Our target is a Fur-family transcriptional regulator from Anaerofustis, or possibly one domain of it.

Here is its sequence: MENTRNTIQKKIIFNTLKSMKEHPSAQEVYEKVHEKHSTISRATVFRVLNNLASLGHLNRLRMPDMPDLYDYKTTGHYHIKCRECNDIKNVEVEFLNDIDKEVENDSGYKILNHNLVFEGICPTCQKDMDKK

And here is our starting design, an 82-residue minibinder: MEELLRLAREVYETGDEEGFDRFFDEVFEYFLRQGGPEARRMANELMRAFAEGEERREYISFKEALEEFLDKVEDLLREFAQ

Predicted structure:
Amino acid sequence: MENTRNTIQKKIIFNTLKSMKEHPSAQEVYEKVHEKHSTISRATVFRVLNNLASLGHLNRLRMPDMPDLYDYKTTGHYHIKCRECNDIKNVEVEFLNDIDKEVENDSGYKILNHNLVFEGICPTCQKDMDKK
Amino acid sequence: MEELLRLAREVYETGDEEGFDRFFDEVFEYFLRQGGPEARRMANELMRAFAEGEERREYISFKEALEEFLDKVEDLLREFAQ
Repeated sequence: MENTRNTIQKKIIFNTLKSMKEHPSAQEVYEKVHEKHSTISRATVFRVLNNLASLGHLNRLRMPDMPDLYDYKTTGHYHIKCRECNDIKNVEVEFLNDIDKEVENDSGYKILNHNLVFEGICPTCQKDMDKK
Repeated sequence: MEELLRLAREVYETGDEEGFDRFFDEVFEYFLRQGGPEARRMANELMRAFAEGEERREYISFKEALEEFLDKVEDLLREFAQ
């Protein structure tokens, strides 16, 4: 019975995350879950998100000076941050699957994952800057 | 903030998980209500301390992990008040 309830809560939280189009923070996921499932506590949502990430069922994206973000897509892809407005988007380019092997060959480490975050200036901010 | 520090001691003494979850929620909500970049940084640190405490439970007792977490929360609250 406890395992069945935990499975239901995990499904609710994961499906909520999956329904969100941006890379939400844990707090944003909680707020969305809370709208329809007010009995699921903040601690439960955060614990479930972190557990799912640790098991590889979703990605936890740690970024400096920002809340950790959660991405239900576990296929590799990269992100770009606008340094002017701090907006973050997925990068629609092919993931560099072979880079891990190059790093293994160079370092001798077994590579478990990698992350790449581009920093740039978004089109909206570029337009504002061009007026100057 | 003094009320949150009092609740921390109460949670430590009782050691129950429901009390811990409620306390975490109260502190996180406290930082959210403050707003601004420093409060957001504290909330991020709190979230990371929460995750670390959950991982620590694999190596130490619940009570020991709770103590470590509550020490970090007290540090965050005092830092924010300065």

The site spans a helical surface carrying Gln27, Arg42, Ala43, Phe46, Arg47 and Asn50, and a region of strands and loops from Arg60 to Tyr70. The binder meets it with helices 2 and 3. All structures and changes in binding here are computed predictions, not measurements. Each step is compared with the current lead, initially the starting design.

## Step 1: D21Y

With D21Y, the modelled interface deteriorates. Binder Asp21, on helix 2, touches target Ala43 and forms a salt bridge with Arg47. Tyrosine replaces that charge with bulk, perhaps explaining why the variant cannot be placed reliably.

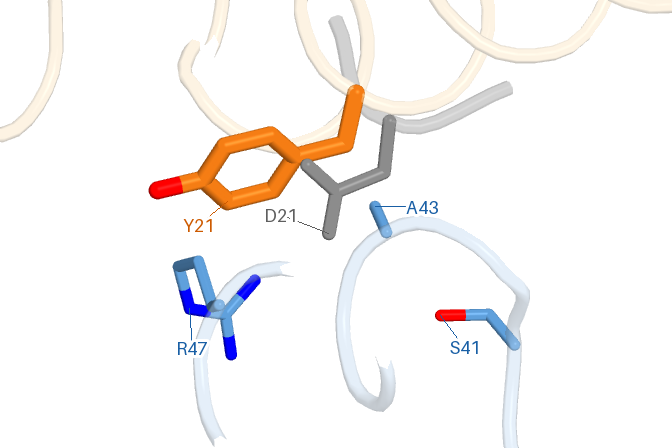
D21Y is shown with the old side chain gray, the new one orange, and target Ser41, Ala43 and Arg47 blue. These views use one predicted model apiece and draw its polar contacts as dashes; a bond that most other predictions lack is treated as absent in the text.

## Step 2: D25N, L32A, A51Q

Combine D25N, L32A and A51Q, and the modelled interface deteriorates. Binder position 25 trades its salt bridge to target Arg42 for a hydrogen bond, and the short Ala32 loses target Gln27. The new glutamine reaches target Asn50 and Arg62, apparently without compensating.

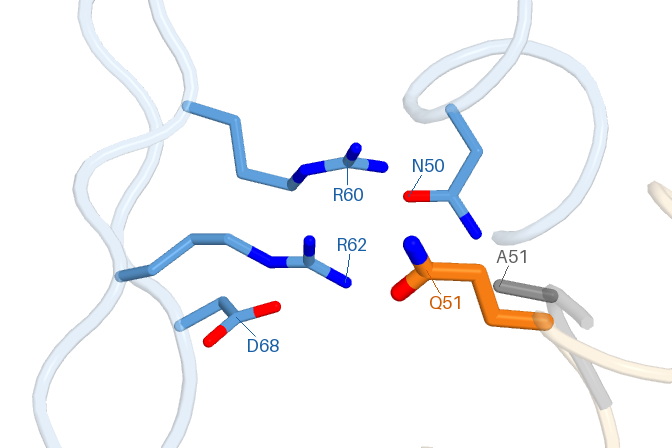
A51Q appears with target Asn50, Arg60, Arg62 and Asp68.

## Step 3: F24K, F28H, M47L

F24K, F28H and M47L make the modelled interface deteriorate sharply. All three original binder residues rest against target Phe46. No dependable pose emerges, plausibly because lysine and histidine make a hydrophobic cluster polar.

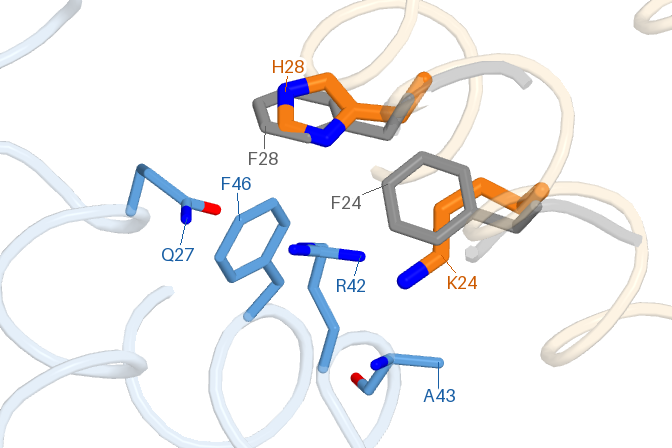
F24K and F28H are overlaid on the earlier pose, beside target Gln27, Arg42, Ala43 and Phe46.

## Step 4: F24Y

The modelled interface deteriorates with F24Y. Either ring contacts target Arg42, Ala43 and Phe46, so the added hydroxyl may be costly to bury. Among other shifts, binder Leu32 leaves target Gln27, but the contacts offer no clear cause.

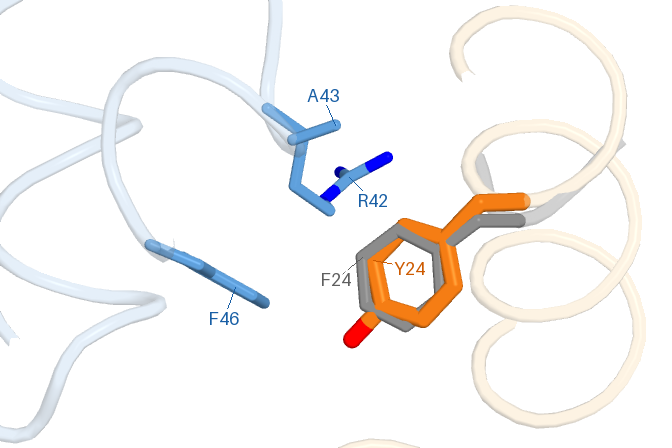
F24Y sits beside target Arg42, Ala43 and Phe46.

## Step 5: E17Y, R48N, E54L

Next come E17Y, R48N and E54L, and the modelled interface deteriorates severely. In the current lead, Arg48 pairs with target Asp68 and Glu54 with target Arg47, which binder Glu17 only grazes. Removing those charges may be why the variant's placement becomes uncertain.

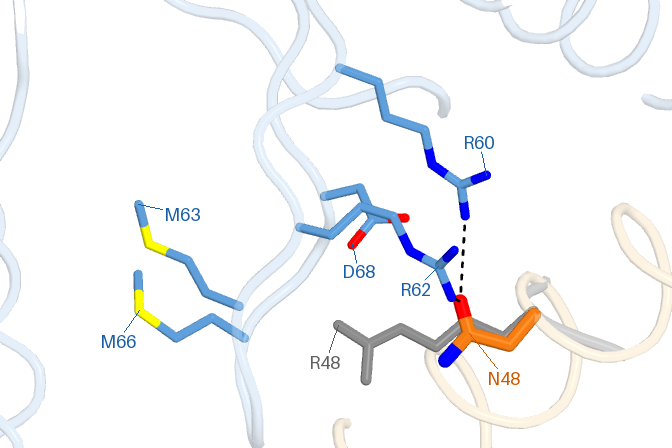
R48N is drawn with target Arg60, Arg62, Met63, Met66 and Asp68.

## Step 6: D25S

D25S leaves the modelled interface essentially unchanged. Serine gives up the salt bridge to target Arg42 but hydrogen-bonds to it, suggesting that a small polar group suffices. The current lead keeps aspartate.

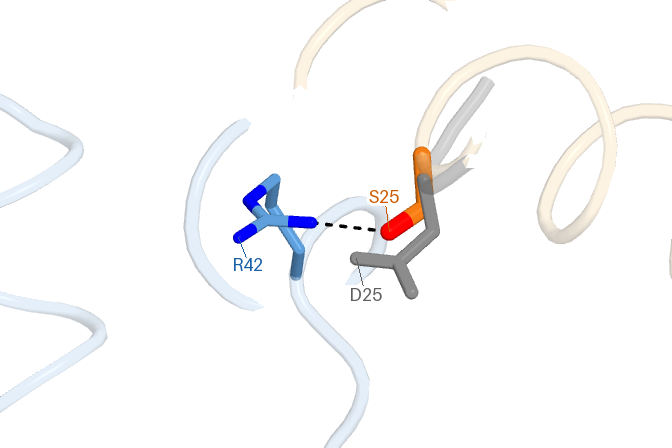
D25S is shown next to target Arg42.

## Step 7: D21K, F24E, N44L

Under D21K, F24E and N44L, the modelled interface deteriorates greatly. There is no trustworthy pose, but lysine would probably repel target Arg47, and glutamate would put charge where a ring covers target Phe46. Leucine's effect near target Pro67 cannot be separated out.

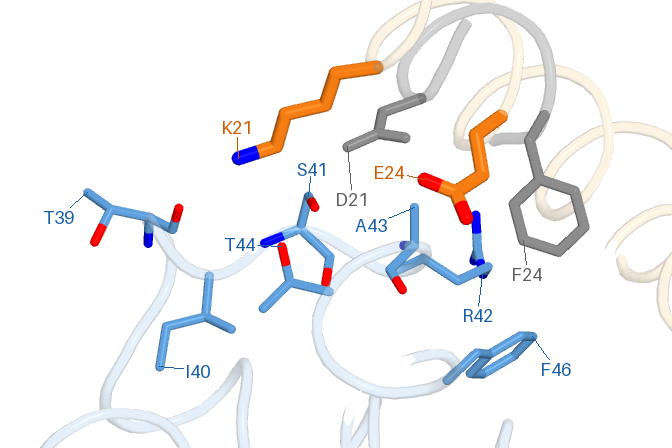
F24E and D21K are overlaid on the earlier pose, near target Ser41, Arg42, Ala43 and Phe46.

## Step 8: L32S

With L32S alone, the modelled interface deteriorates. Binder Leu32 leans on target Gln27, whereas serine makes no lasting contact, probably because it is too short.

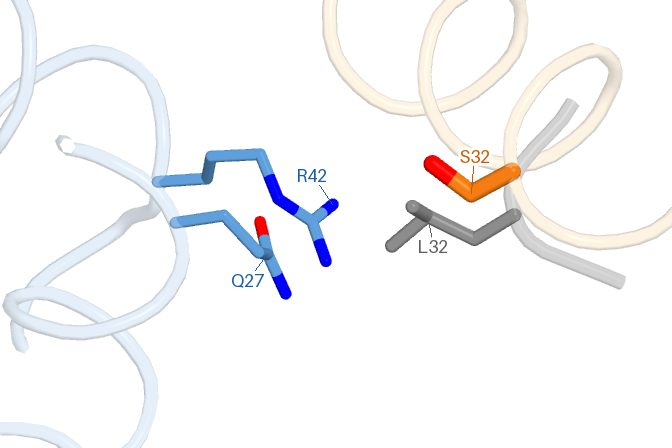
L32S appears with target Gln27 and Arg42.

## Step 9: R48Y, F50Y, A51S

R48Y, F50Y and A51S cause the modelled interface to deteriorate steeply. These helix 3 mutations remove the charge paired with target Asp68 and add a hydroxyl to the ring lying against target Ala43, Phe46 and Arg47. Either could explain the lack of a reliable pose.

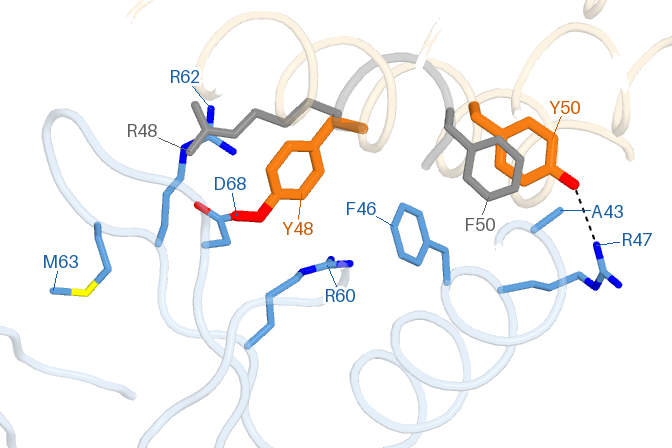
R48Y and F50Y are drawn with target residues including Phe46, Arg47 and Asp68.

## Step 10: F28Y, N44I, E54Q

With F28Y, N44I and E54Q, the modelled interface improves. Binder Tyr28 keeps the ring's contacts with target Gln27, Arg42 and Phe46. Isoleucine touches target Met66 as well as Pro67, a sensible match for two nonpolar residues. Glutamine surrenders the salt bridge to target Arg47 but hydrogen-bonds to its backbone and to target Asn50. We cannot apportion the credit, and all three mutations enter the current lead.

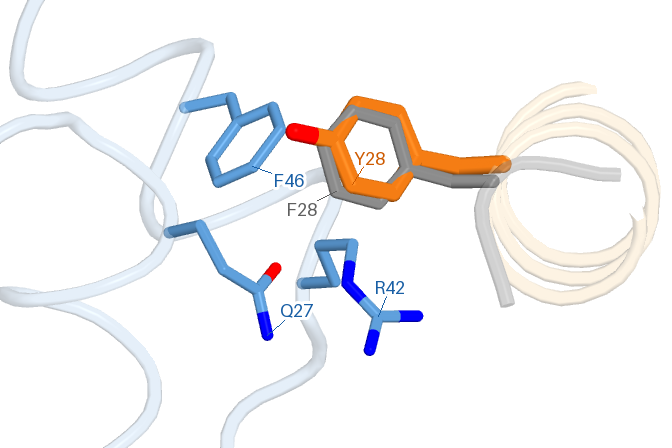
F28Y sits beside target Gln27, Arg42 and Phe46.

## Step 11: E29G, L32N, F50L

Add E29G, L32N and F50L, and the modelled interface deteriorates sharply. Glycine removes a salt bridge to target Arg42 and may loosen helix 2, while leucine offers target Phe46 and Arg47 less surface than a ring. Without a credible pose, these remain inferences.

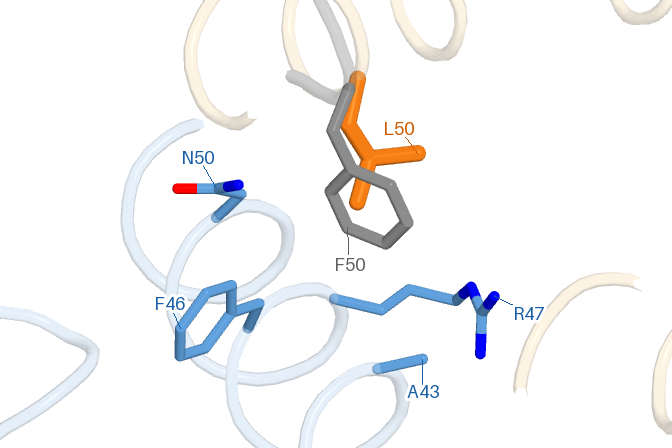
F50L is overlaid on the earlier pose, with target Ala43, Phe46, Arg47 and Asn50.

## Step 12: A51N

A51N makes the modelled interface deteriorate. Alanine only brushes target Asn50, whereas asparagine hydrogen-bonds to it. Meanwhile, binder Gln54 switches its hydrogen bond from the backbone of target Arg47 to the side chain. Other contacts are gained, so the cause is unclear.

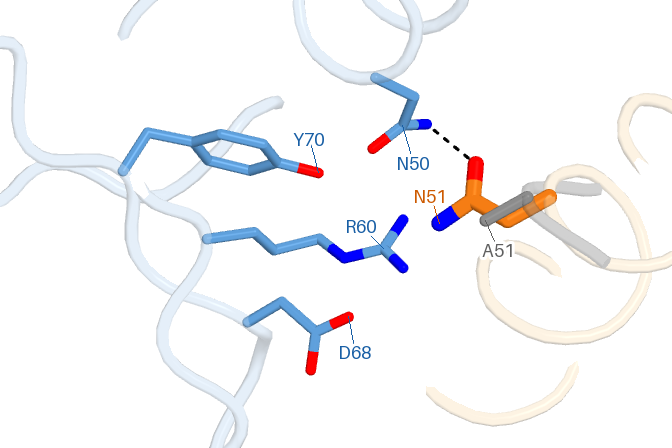
A51N appears with target Asn50, Arg60, Asp68 and Tyr70.

## Step 13: D21N, E29S, M47I

After D21N, E29S and M47I, the modelled interface deteriorates severely. The salt bridges these acids make to target Arg47 and Arg42 vanish, and the binder shifts. Its Asn21 now meets target Arg42, its Ile47 adds target Gln27 and Pro67, and its Phe24 leaves target Ala43 and Phe46. The acids may help hold helix 2 in register.

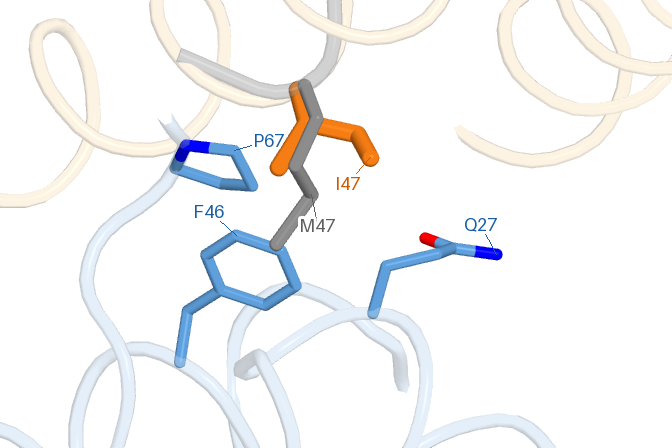
M47I is shown with target Gln27, Phe46 and Pro67, the old binder overlaid on the new pose.

## Step 14: F20Q, A51N, F62Q

Together, F20Q, A51N and F62Q make the modelled interface deteriorate greatly. Asparagine again bonds to target Asn50. Neither phenylalanine has much contact with the target, so the larger drop than with A51N alone may reflect damage to the binder's own hydrophobic core.

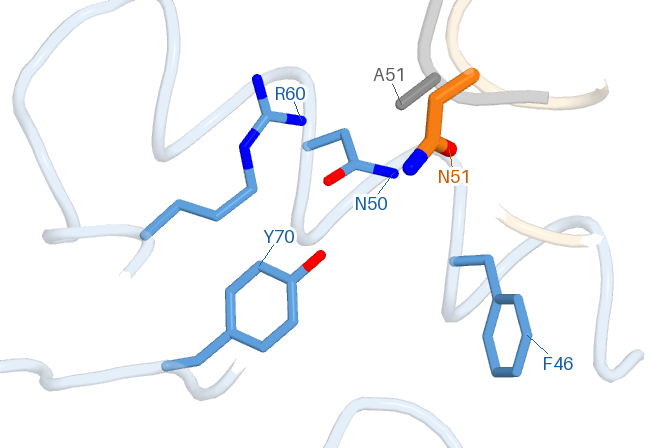
A51N is drawn with target Phe46, Asn50, Arg60 and Tyr70.

## Step 15: M47E

With M47E, the modelled interface improves. Glutamate lies against target Phe46 as methionine does, but near the like charge of target Asp68, so local chemistry does not explain the gain. It may arise elsewhere: binder Glu17 now pairs with target Arg47, and binder Asp25 gains hydrogen bonds to target Arg42 and Ala43. M47E joins the current lead.

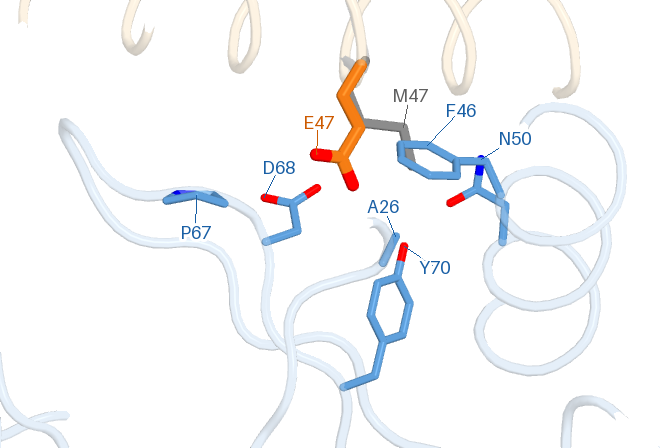
M47E sits among target residues including Phe46, Pro67, Asp68 and Tyr70.

## Step 16: A51N

On this background, A51N leaves the modelled interface about the same. Asparagine settles against target Asn50, while binder Gln54 exchanges its hydrogen bonds to target Asn50 and the Arg47 backbone for one to that arginine's side chain. These effects may cancel, and alanine stays.

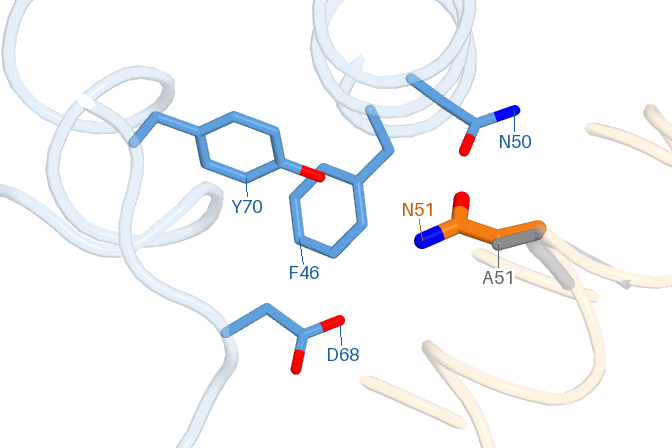
A51N appears with target Phe46, Asn50, Asp68 and Tyr70.

## Step 17: L32E, E47Q, Q54T

Introduce L32E, E47Q and Q54T, and the modelled interface deteriorates. Binder position 32 loses target Gln27, and the shorter threonine drops the hydrogen bonds to target Arg47 and Asn50. Binder Gln47 still touches target Phe46, and removing its charge near target Asp68 apparently does not compensate.

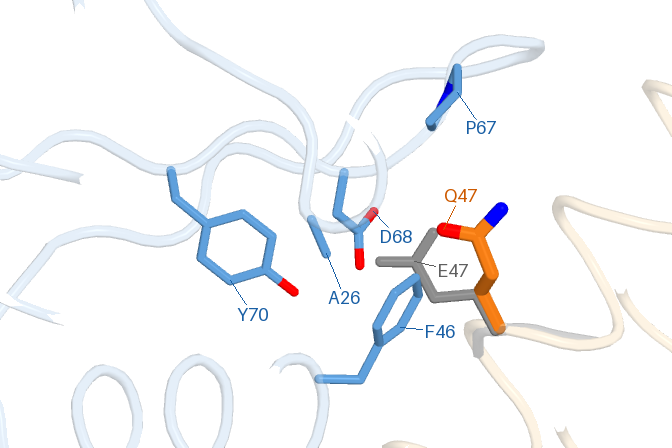
E47Q is shown with target residues including Phe46, Pro67 and Asp68.

## What this target wants

The best design carries F28Y, N44I, M47E and E54Q. Its modelled interface improves greatly on the start and is predicted with confidence.

Its sequence is: MEELLRLAREVYETGDEEGFDRFFDEVYEYFLRQGGPEARRMAIELERAFAEGQERREYISFKEALEEFLDKVEDLLREFAQ

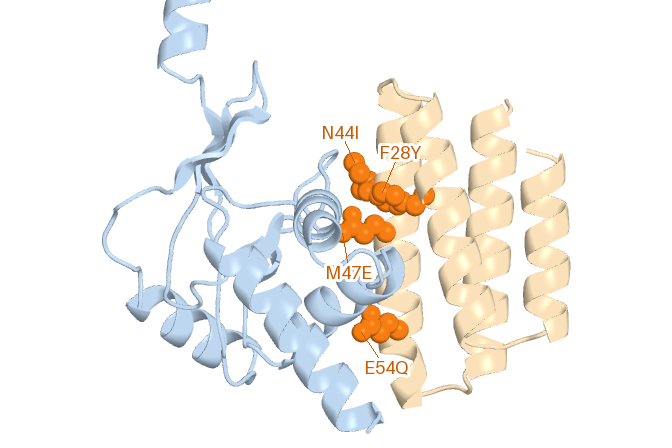
The final complex shows the target pale blue, the binder pale orange, and the mutated side chains as orange spheres.

The predictions favor an aromatic centre, with binder Phe24, Tyr28 and Phe50 around target Phe46. Beside it, they favor acids at binder positions 21 and 29, facing target Arg47 and Arg42, while position 25 accepts aspartate or serine. At the edges, the favored binder offers Leu32 to target Gln27, Ile44 to target Met66 and Pro67, Arg48 to target Asp68, and Gln54 to target Arg47 and Asn50. Glutamate is preferred to methionine at binder position 47. Several of these preferences rest only on combined mutations.

The predictions discourage a hydroxyl or charge at binder position 24, shortening Leu32, and making the binder's Phe20 and Phe62 polar together. Enlarging its Ala51 brings no predicted benefit, even when that adds a hydrogen bond.